# Substitutions in a minibinder against UDP-4-amino-4,6-dideoxy-N-acetyl-beta-L-altrosamine N-acetyltransferase

The target is UDP-4-amino-4,6-dideoxy-N-acetyl-beta-L-altrosamine N-acetyltransferase from Pseudomonadota.

Target sequence: MSTSESLTIRPMRSADLGAVLAWRNRPEVRHCMFTDHEISLEEHTKWFSKMSNDASRRLLIVEDREVPLGFVNYSNVTPGAISDWGFYAAADAPRGSGKRLGAVAIAFAFESLKLHKICGQALDFNEKSIRMHLSLGFTREGVLRDQHLKNGFYHDLICFGLLRSEYHIANTPPYRYEA

Starting binder sequence: SEDNRDFYEMSLSYIAFFRNQAGADARMIAELMRALADFRENGDDARSSLNSLLDKYHRELFQ

Folding the sequences together gives this model.
Amino acid sequence: MSTSESLTIRPMRSADLGAVLAWRNRPEVRHCMFTDHEISLEEHTKWFSKMSNDASRRLLIVEDREVPLGFVNYSNVTPGAISDWGFYAAADAPRGSGKRLGAVAIAFAFESLKLHKICGQALDFNEKSIRMHLSLGFTREGVLRDQHLKNGFYHDLICFGLLRSEYHIANTPPYRYEA
Amino acid sequence: SEDNRDFYEMSLSYIAFFRNQAGADARMIAELMRALADFRENGDDARSSLNSLLDKYHRELFQ
């Protein structure tokens, strides 16, 4: 199993559209999102076109050699920014790919995007995302009670933050950015 | 026309992706390529039909 120089992070391209839509609409991913809405191809296509033209946004794919590990996005991106991130794994990603995906995405955010802070959020039942944020070194910064209504139930929103000063490059597997 | 060029390229990318999926067959791809050609010829008048067909087959391949 490859663990070093084989990892890349790159912009999402049109060629990724079908795959990313399929990953996003998988029940285990979709049911953990803020809405349960299954994204139509038209919605996804319009979203990509809009986001690709927005300099404050980054849509990214992380790969191990040429096997996708998952999708990452950042919002409010400018040097020194306090930015929000979101991510989900590729359908066929090997076990453990979420942590590798997250580690590379964090390294890119601090080293290349020059962010000050990364903010993450998870609904209270999303145990996998909560554990993943903590394992990646995020601090749990708060709980917003009954902040989100989904499928007739109110859910808490768990808030996470990671500061540039808390990031340790030694904990990141080697990777390349491919523009 | 730049929007239409972008949509054409994204549609072609969807079709290329579908062709590599296990559930794809030649009839599906031929239908999609005809819809793409109709969009190339007719622009906005054919856009909705192409969107619908792309969405239909994506759902069939991944539902």

All structures and changes in binding described here come from computation, not from measurement.

## Variant 1: S13G and F62V

Binder Ser13, in helix 1, rests against target Ser14, while Phe62, in helix 3, lies against target Ala22. Together, S13G and F62V are predicted to improve binding.

Gly13 only grazes target Ser14 and Ala15, and Val62 keeps the Ala22 contact. Binder Met10 now reaches target Ser49, while binder Arg59 loses its salt bridge to target Glu38. Smaller side chains seem sufficient at both positions, though neither substitution can be credited alone. Both are carried forward.

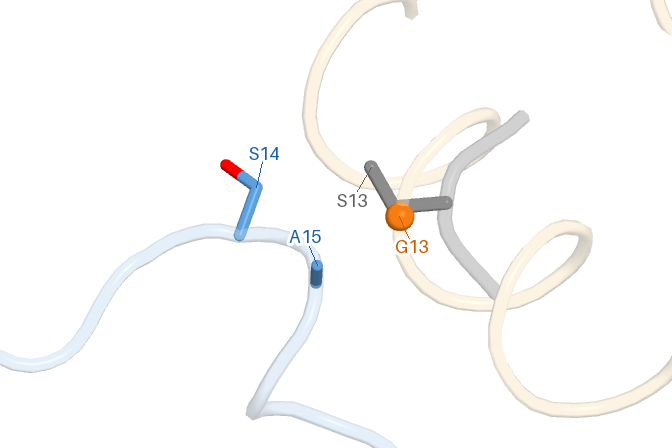
S13G, with the old side chain in gray, the new residue in orange, and target Ser14 and Ala15 in blue. These views use one predicted model apiece and draw its polar contacts as dashes; the discussion ignores those that don't recur across predictions.

## Variant 2: G13L and F17K

In binder helix 1, G13L replaces the glycine beside target Ser14 and Ala15, and F17K replaces the ring covering target Gly18 and Ala19. The pair is predicted to weaken binding greatly compared with the best design so far.

The binder can no longer be placed reliably. Leucine may crowd a close approach, or lysine's charge may suit the small nonpolar patch poorly. Neither is kept.

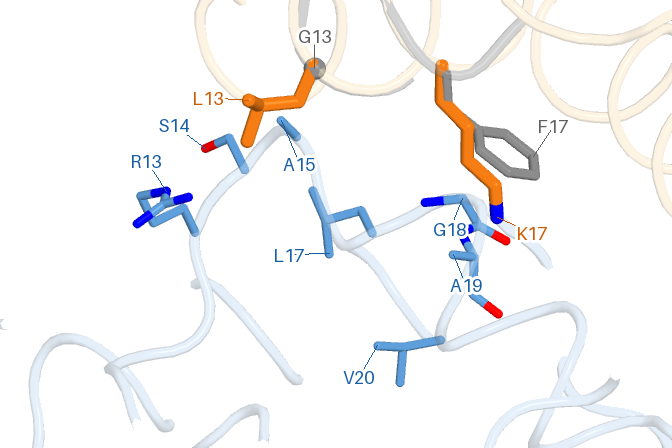
F17K and G13L laid onto the earlier design's pose, with target Arg13, Ser14, Ala15, Leu17, Gly18, Ala19 and Val20.

## Variant 3: F17Y and D55V

F17Y adds a hydroxyl to the binder's ring over target Gly18 and Ala19, and D55V replaces a helix 3 aspartate that touches target Leu41. This combination is predicted to be very harmful and is dropped.

Tyr17 keeps the ring's contacts, but Val55 only brushes target Leu41 and Glu42. Binder Asn51 gains a hydrogen bond to target Glu42, while binder His58 loses its packing against target Gly18 and Ala22 and its hydrogen bond to the Gly18 backbone. Either substitution may have shifted helix 3.

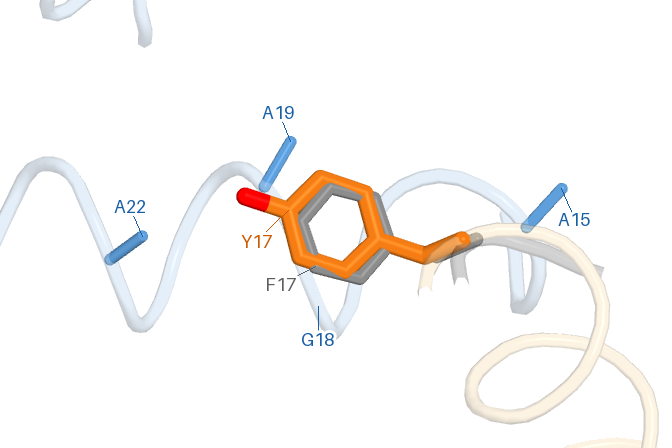
F17Y with target Ala15, Gly18, Ala19 and Ala22.

## Variant 4: G13N and Y14W

G13N adds a side chain near target Ser14 and Ala15. Y14W enlarges the neighboring helix 1 tyrosine, which contacts target Leu17, Gly18 and Leu41 and hydrogen-bonds to Thr45. The substitutions are predicted to impair binding severely, and both are discarded.

No dependable arrangement of the complex emerges. Tryptophan lacks tyrosine's hydroxyl and may be too wide for its site, although asparagine could also crowd the interface.

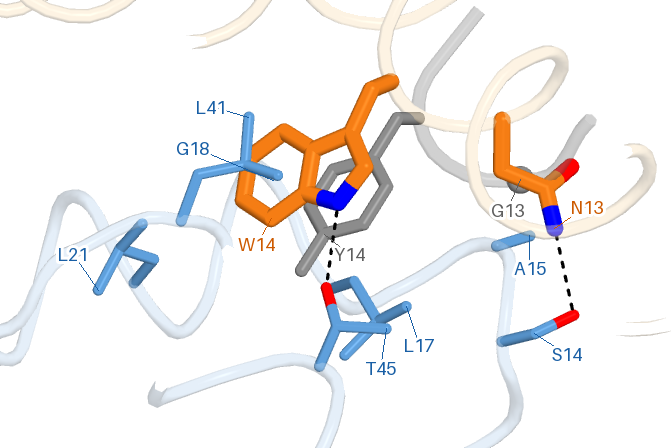
Y14W and G13N with target Ser14, Ala15, Leu17, Gly18, Leu21, Leu41 and Thr45.

## Variant 5: Q63G

The binder's C-terminal Gln63 sits in a loop and has no lasting contact with the target. Removing its side chain with Q63G is predicted to strengthen binding.

Gly63 makes no lasting contact either, so the contacts do not explain the gain. Q63G joins S13G and F62V in the best design so far.

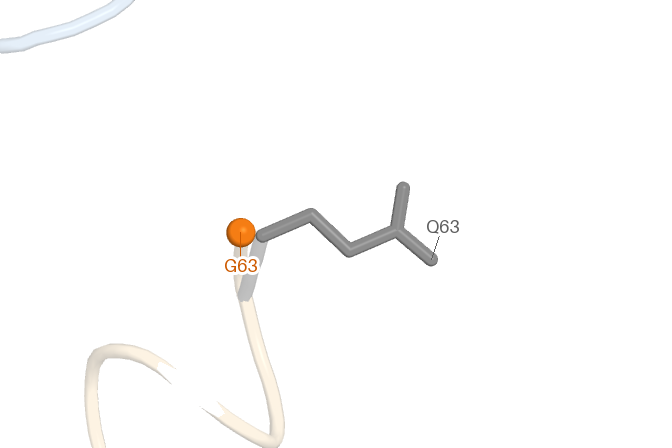
Q63G, with no target residue close enough to be drawn.

## Variant 6: D44S and D55K

D44S and D55K each remove a negative charge from binder helix 3. Asp44 has no stable target contact, whereas Asp55, in the current model, touches target Leu41 and hydrogen-bonds to its backbone. The variant is predicted to weaken binding sharply and is set aside.

Ser44 still has no stable contact, and Lys55 only skims Leu41. A lysine side chain cannot accept a hydrogen bond from a backbone amide, which may explain the loss, but an effect of D44S cannot be excluded.

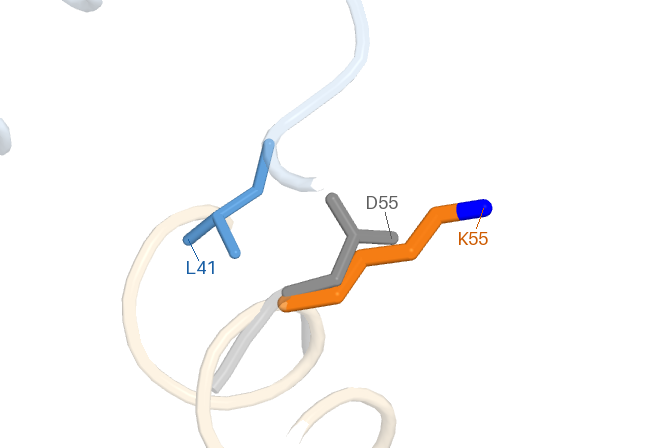
D55K with target Leu41.

## Variant 7: E2K and R47Y

Neither Glu2 in binder helix 1 nor Arg47 in helix 3 touches the target consistently. Making E2K and R47Y together is predicted to be helpful.

Tyr47 forms a hydrogen bond to target Glu42, and Lys2 makes faint contact with target Asn53. The added hydrogen bond is a plausible source of the gain, though the charge reversal at position 2 may contribute. Both enter the best design so far.

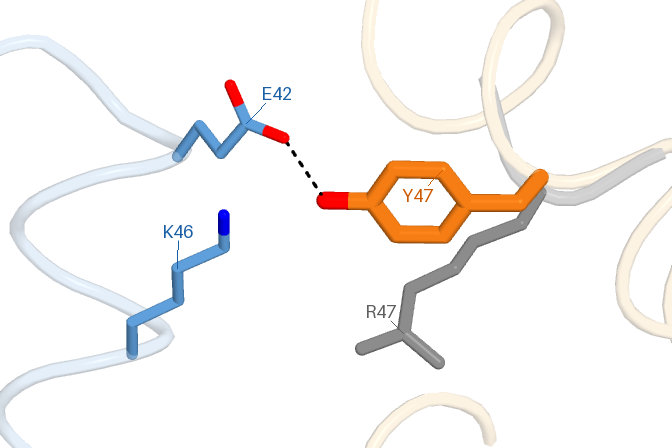
R47Y with target Glu42 and Lys46.

## Variant 8: L54V and D55P

Binder Leu54 and Asp55 sit side by side in helix 3, both against target Leu41. Combining L54V with D55P is predicted to impair binding greatly, so neither is retained.

Both new residues still meet Leu41, but binder Phe7 loses contact with target Thr45, and target Glu42 loses its hydrogen bond with binder Tyr47 and its packing with Asn51. Proline disrupts helices and valine favors them less than leucine does, so a distorted helix could account for these distant losses.

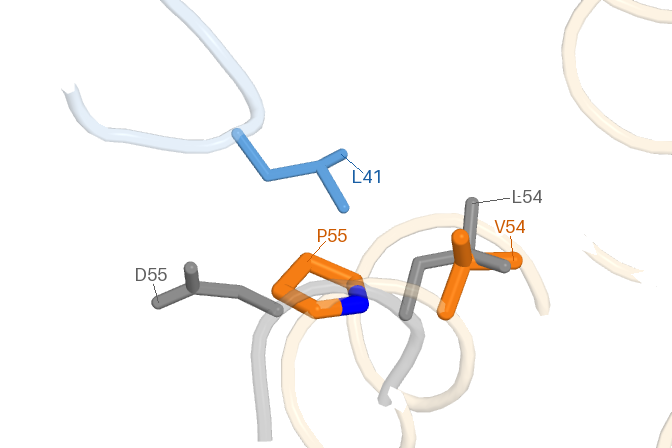
D55P and L54V with target Leu41.

## Variant 9: L54R and R59Y

L54R puts a charge where binder Leu54 meets target Leu41. R59Y, also in helix 3, replaces an arginine in slight contact with target Glu38. The two are predicted to be highly harmful and are not kept.

The model finds no trustworthy placement for the binder. Arginine in a hydrophobic contact is a likely cause, although this variant does not separate the two substitutions.

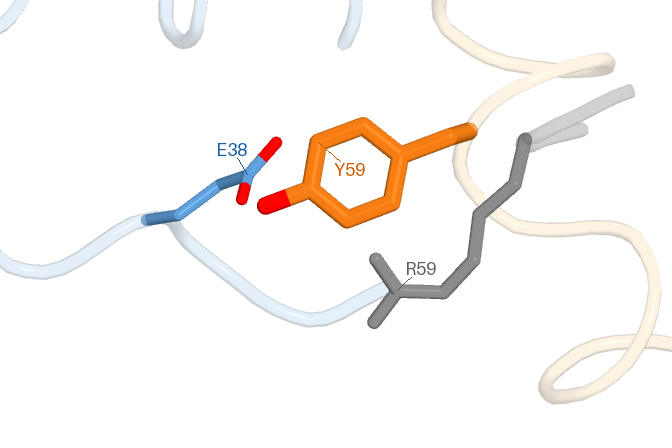
R59Y laid onto the earlier design's pose, with target Glu38.

## Variant 10: L54Q

L54Q changes only the binder's helix 3 leucine that lies against target Leu41. It is predicted to weaken binding drastically, and leucine stays.

The binder's position becomes uncertain. Glutamine is roughly as large as leucine but ends in a polar amide, which suggests that this contact depends on a nonpolar side chain.

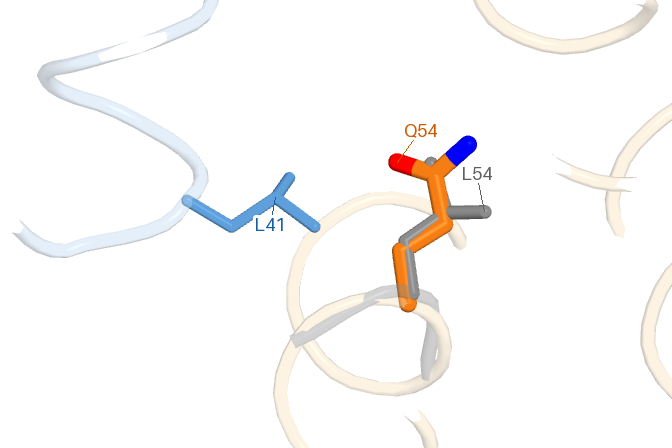
L54Q laid onto the earlier design's pose, with target Leu41.

## Variant 11: D55I

Binder Asp55 leans against target Leu41, and D55I makes this helix 3 position hydrophobic. The substitution is predicted to impair binding severely and is dropped.

Ile55 still meets Leu41 and nothing is lost elsewhere, so the contacts leave the result unexplained. One possibility is that aspartate suits the nearby Leu41 backbone, to which it hydrogen-bonds in some earlier models.

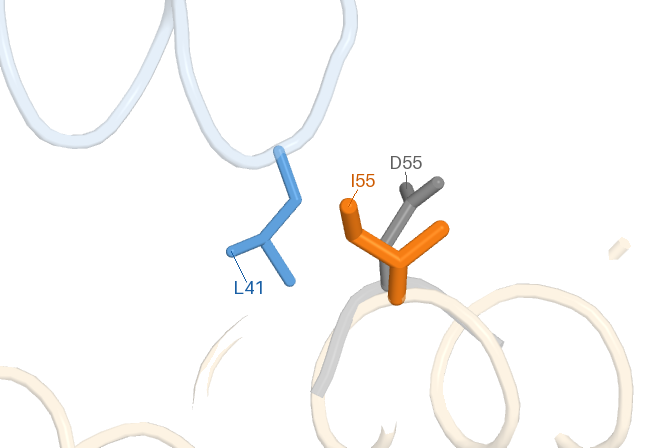
D55I with target Leu41.

## Variant 12: Y14D and R59D

Y14D removes the binder's helix 1 ring that contacts target Leu17, Gly18 and Leu41 and hydrogen-bonds to Thr45. R59D reverses a helix 3 charge that just reaches target Glu38. Together they are predicted to be very harmful, and neither is adopted.

No reliable complex is obtained. Asp14 is probably too short and polar to fill the tyrosine's site, and Asp59 may repel Glu38.

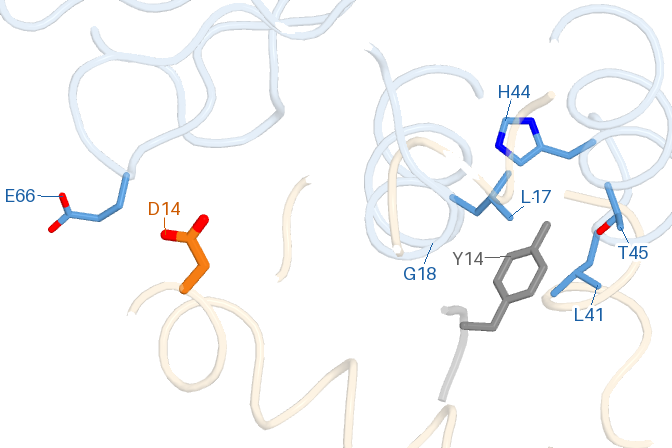
Y14D laid onto the earlier design's pose, with target Leu17, Gly18, Leu41, His44, Thr45 and Glu66.

## Variant 13: F17L

Binder Phe17 covers target Gly18 and Ala19 from helix 1. F17L, which keeps the position hydrophobic but removes the ring, is predicted to weaken binding greatly.

The binder has no well-defined placement. Glycine and alanine leave the target helix's surface shallow, and a broad, flat ring probably covers it better than a branched side chain does. Phenylalanine is retained.

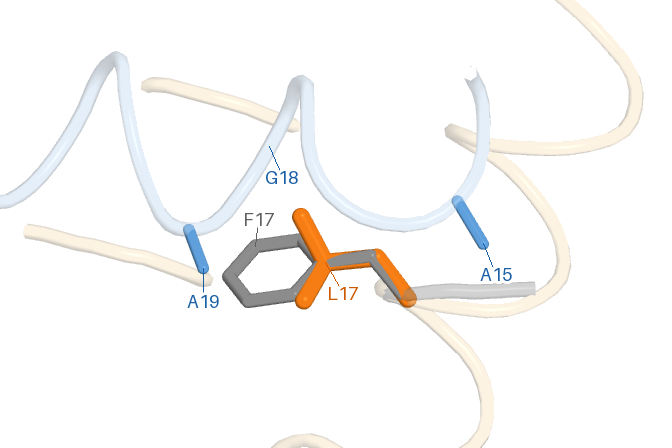
F17L laid onto the earlier design's pose, with target Ala15, Gly18 and Ala19.

## Variant 14: E9D

E9D shortens a glutamate in binder helix 1 that only brushes target Ser14. It is predicted to be harmless, with binding about the same as for the best design so far.

Asp9 keeps both the charge and the marginal contact, which probably explains why little changes. The substitution is not carried forward.

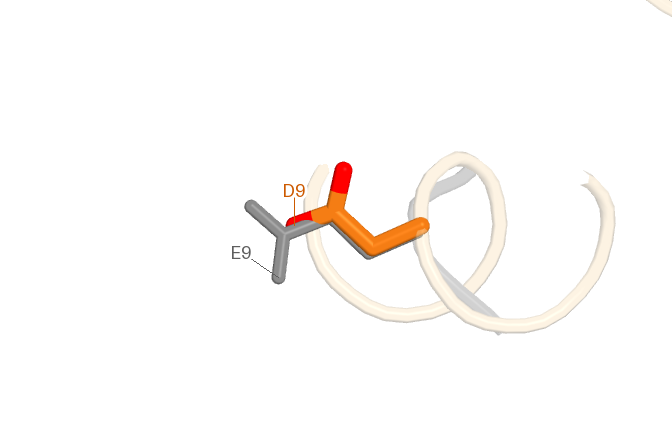
E9D, with no target residue near enough to be drawn.

## Variant 15: F17N

With F17N, a small polar amide replaces the binder's ring over target Gly18 and Ala19. This is predicted to impair binding heavily and is discarded.

Asn17 only grazes target Ala15, Gly18 and Ala19. Binder His58 loses its hydrogen bond to the Gly18 backbone, and both His58 and Val62 lose their packing against target Ala22. The ring on helix 1 therefore appears to help seat helix 3 as well.

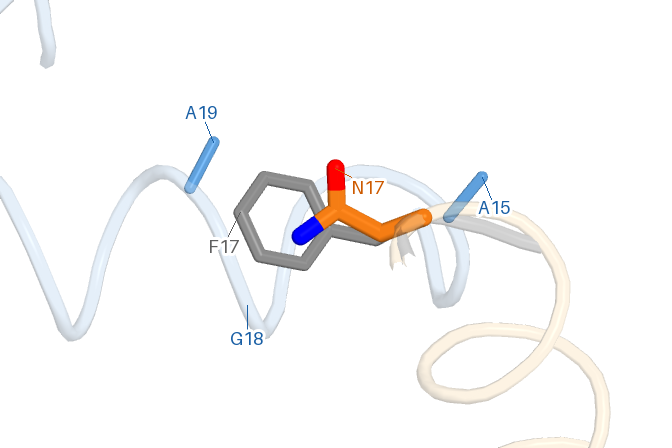
F17N with target Ala15, Gly18 and Ala19.

## Variant 16: F17W

F17W enlarges the binder's aromatic side chain over target Gly18 and Ala19. The substitution is predicted to leave binding essentially unchanged.

Trp17 covers the same target residues. Set beside leucine and asparagine, this suggests that an aromatic face matters here and that extra ring area adds little. The best design so far keeps Phe17.

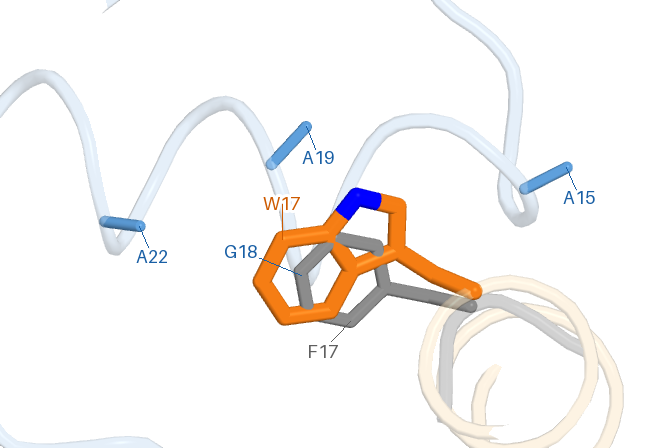
F17W with target Ala15, Gly18, Ala19 and Ala22.

## Variant 17: L54M

Binder Leu54, against target Leu41, becomes an unbranched, more flexible residue in L54M. The exchange is predicted to be roughly neutral for binding.

Met54 maintains the Leu41 contact, although binder His58 loses its own contact with that residue. Unlike glutamine, methionine is nonpolar, which likely lets it stand in for leucine. With no clear gain, Leu54 stays.

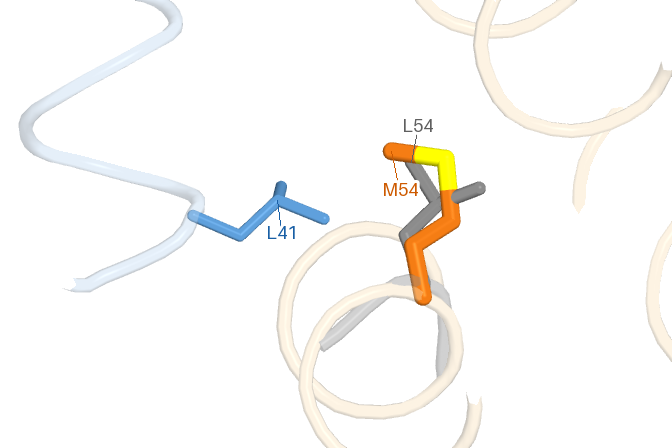
L54M with target Leu41.

## Variant 18: F17L and D55T

F17L removes the binder's helix 1 ring from target Gly18 and Ala19, while D55T replaces the helix 3 aspartate beside target Leu41. The pair is predicted to weaken binding sharply and is not kept.

The complex cannot be modelled with confidence. F17L alone has a similarly large effect, so the result says little about threonine at position 55.

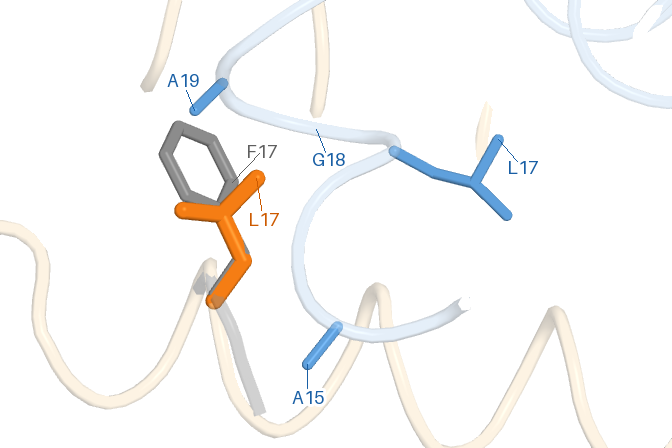
F17L laid onto the earlier design's pose, with target Ala15, Leu17, Gly18 and Ala19.

## The final design and what the predictions favor

The best design overall is variant 7, which carries E2K, S13G, R47Y, F62V and Q63G. It is predicted to bind far better than the starting design, and its interface is modelled with confidence.

Final binder sequence: SKDNRDFYEMSLGYIAFFRNQAGADARMIAELMRALADFRENGDDAYSSLNSLLDKYHRELVG

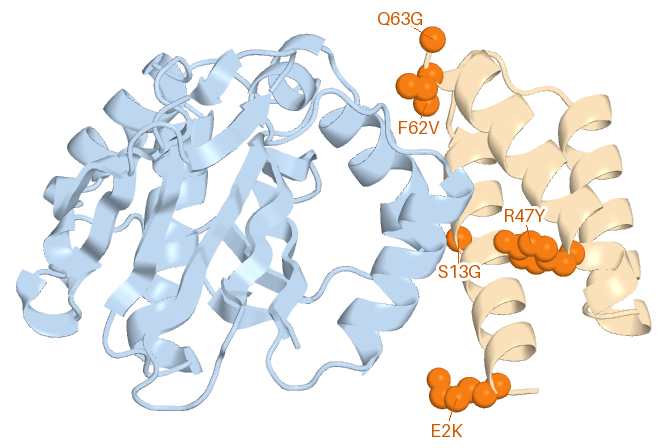
The whole final complex, with the target in pale blue, the binder in pale orange, and side chains that differ from the start as orange spheres.

The predictions favor a binder that lays two helices across the target's helical stretches from Ser14 to Ala22 and from Leu41 to Ser49. In binder helix 1, position 17 calls for an aromatic face over target Gly18 and Ala19. Phenylalanine and tryptophan serve about equally, while tyrosine remains unresolved because it fares poorly in a variant that also changes Asp55. Binder Tyr14 spans both target helices and hydrogen-bonds to target Thr45, and it seems worth keeping, although it is replaced only in paired substitutions. Binder Phe7 and Met10 add nonpolar packing around Thr45 but are never varied.

In binder helix 3, the models prefer leucine or methionine at position 54 and aspartate at 55, both against target Leu41. Binder His58, also never varied, hydrogen-bonds to the backbone of target Gly18. Valine at 62 appears sufficient against target Ala22, and tyrosine at 47 offers a hydrogen bond to target Glu42.

The predictions argue most directly against leucine or asparagine at binder position 17, glutamine at 54 and isoleucine at 55. With less certainty, the paired substitutions also disfavor larger residues at 13, proline within helix 3, and charged side chains at 14, 17 or 54.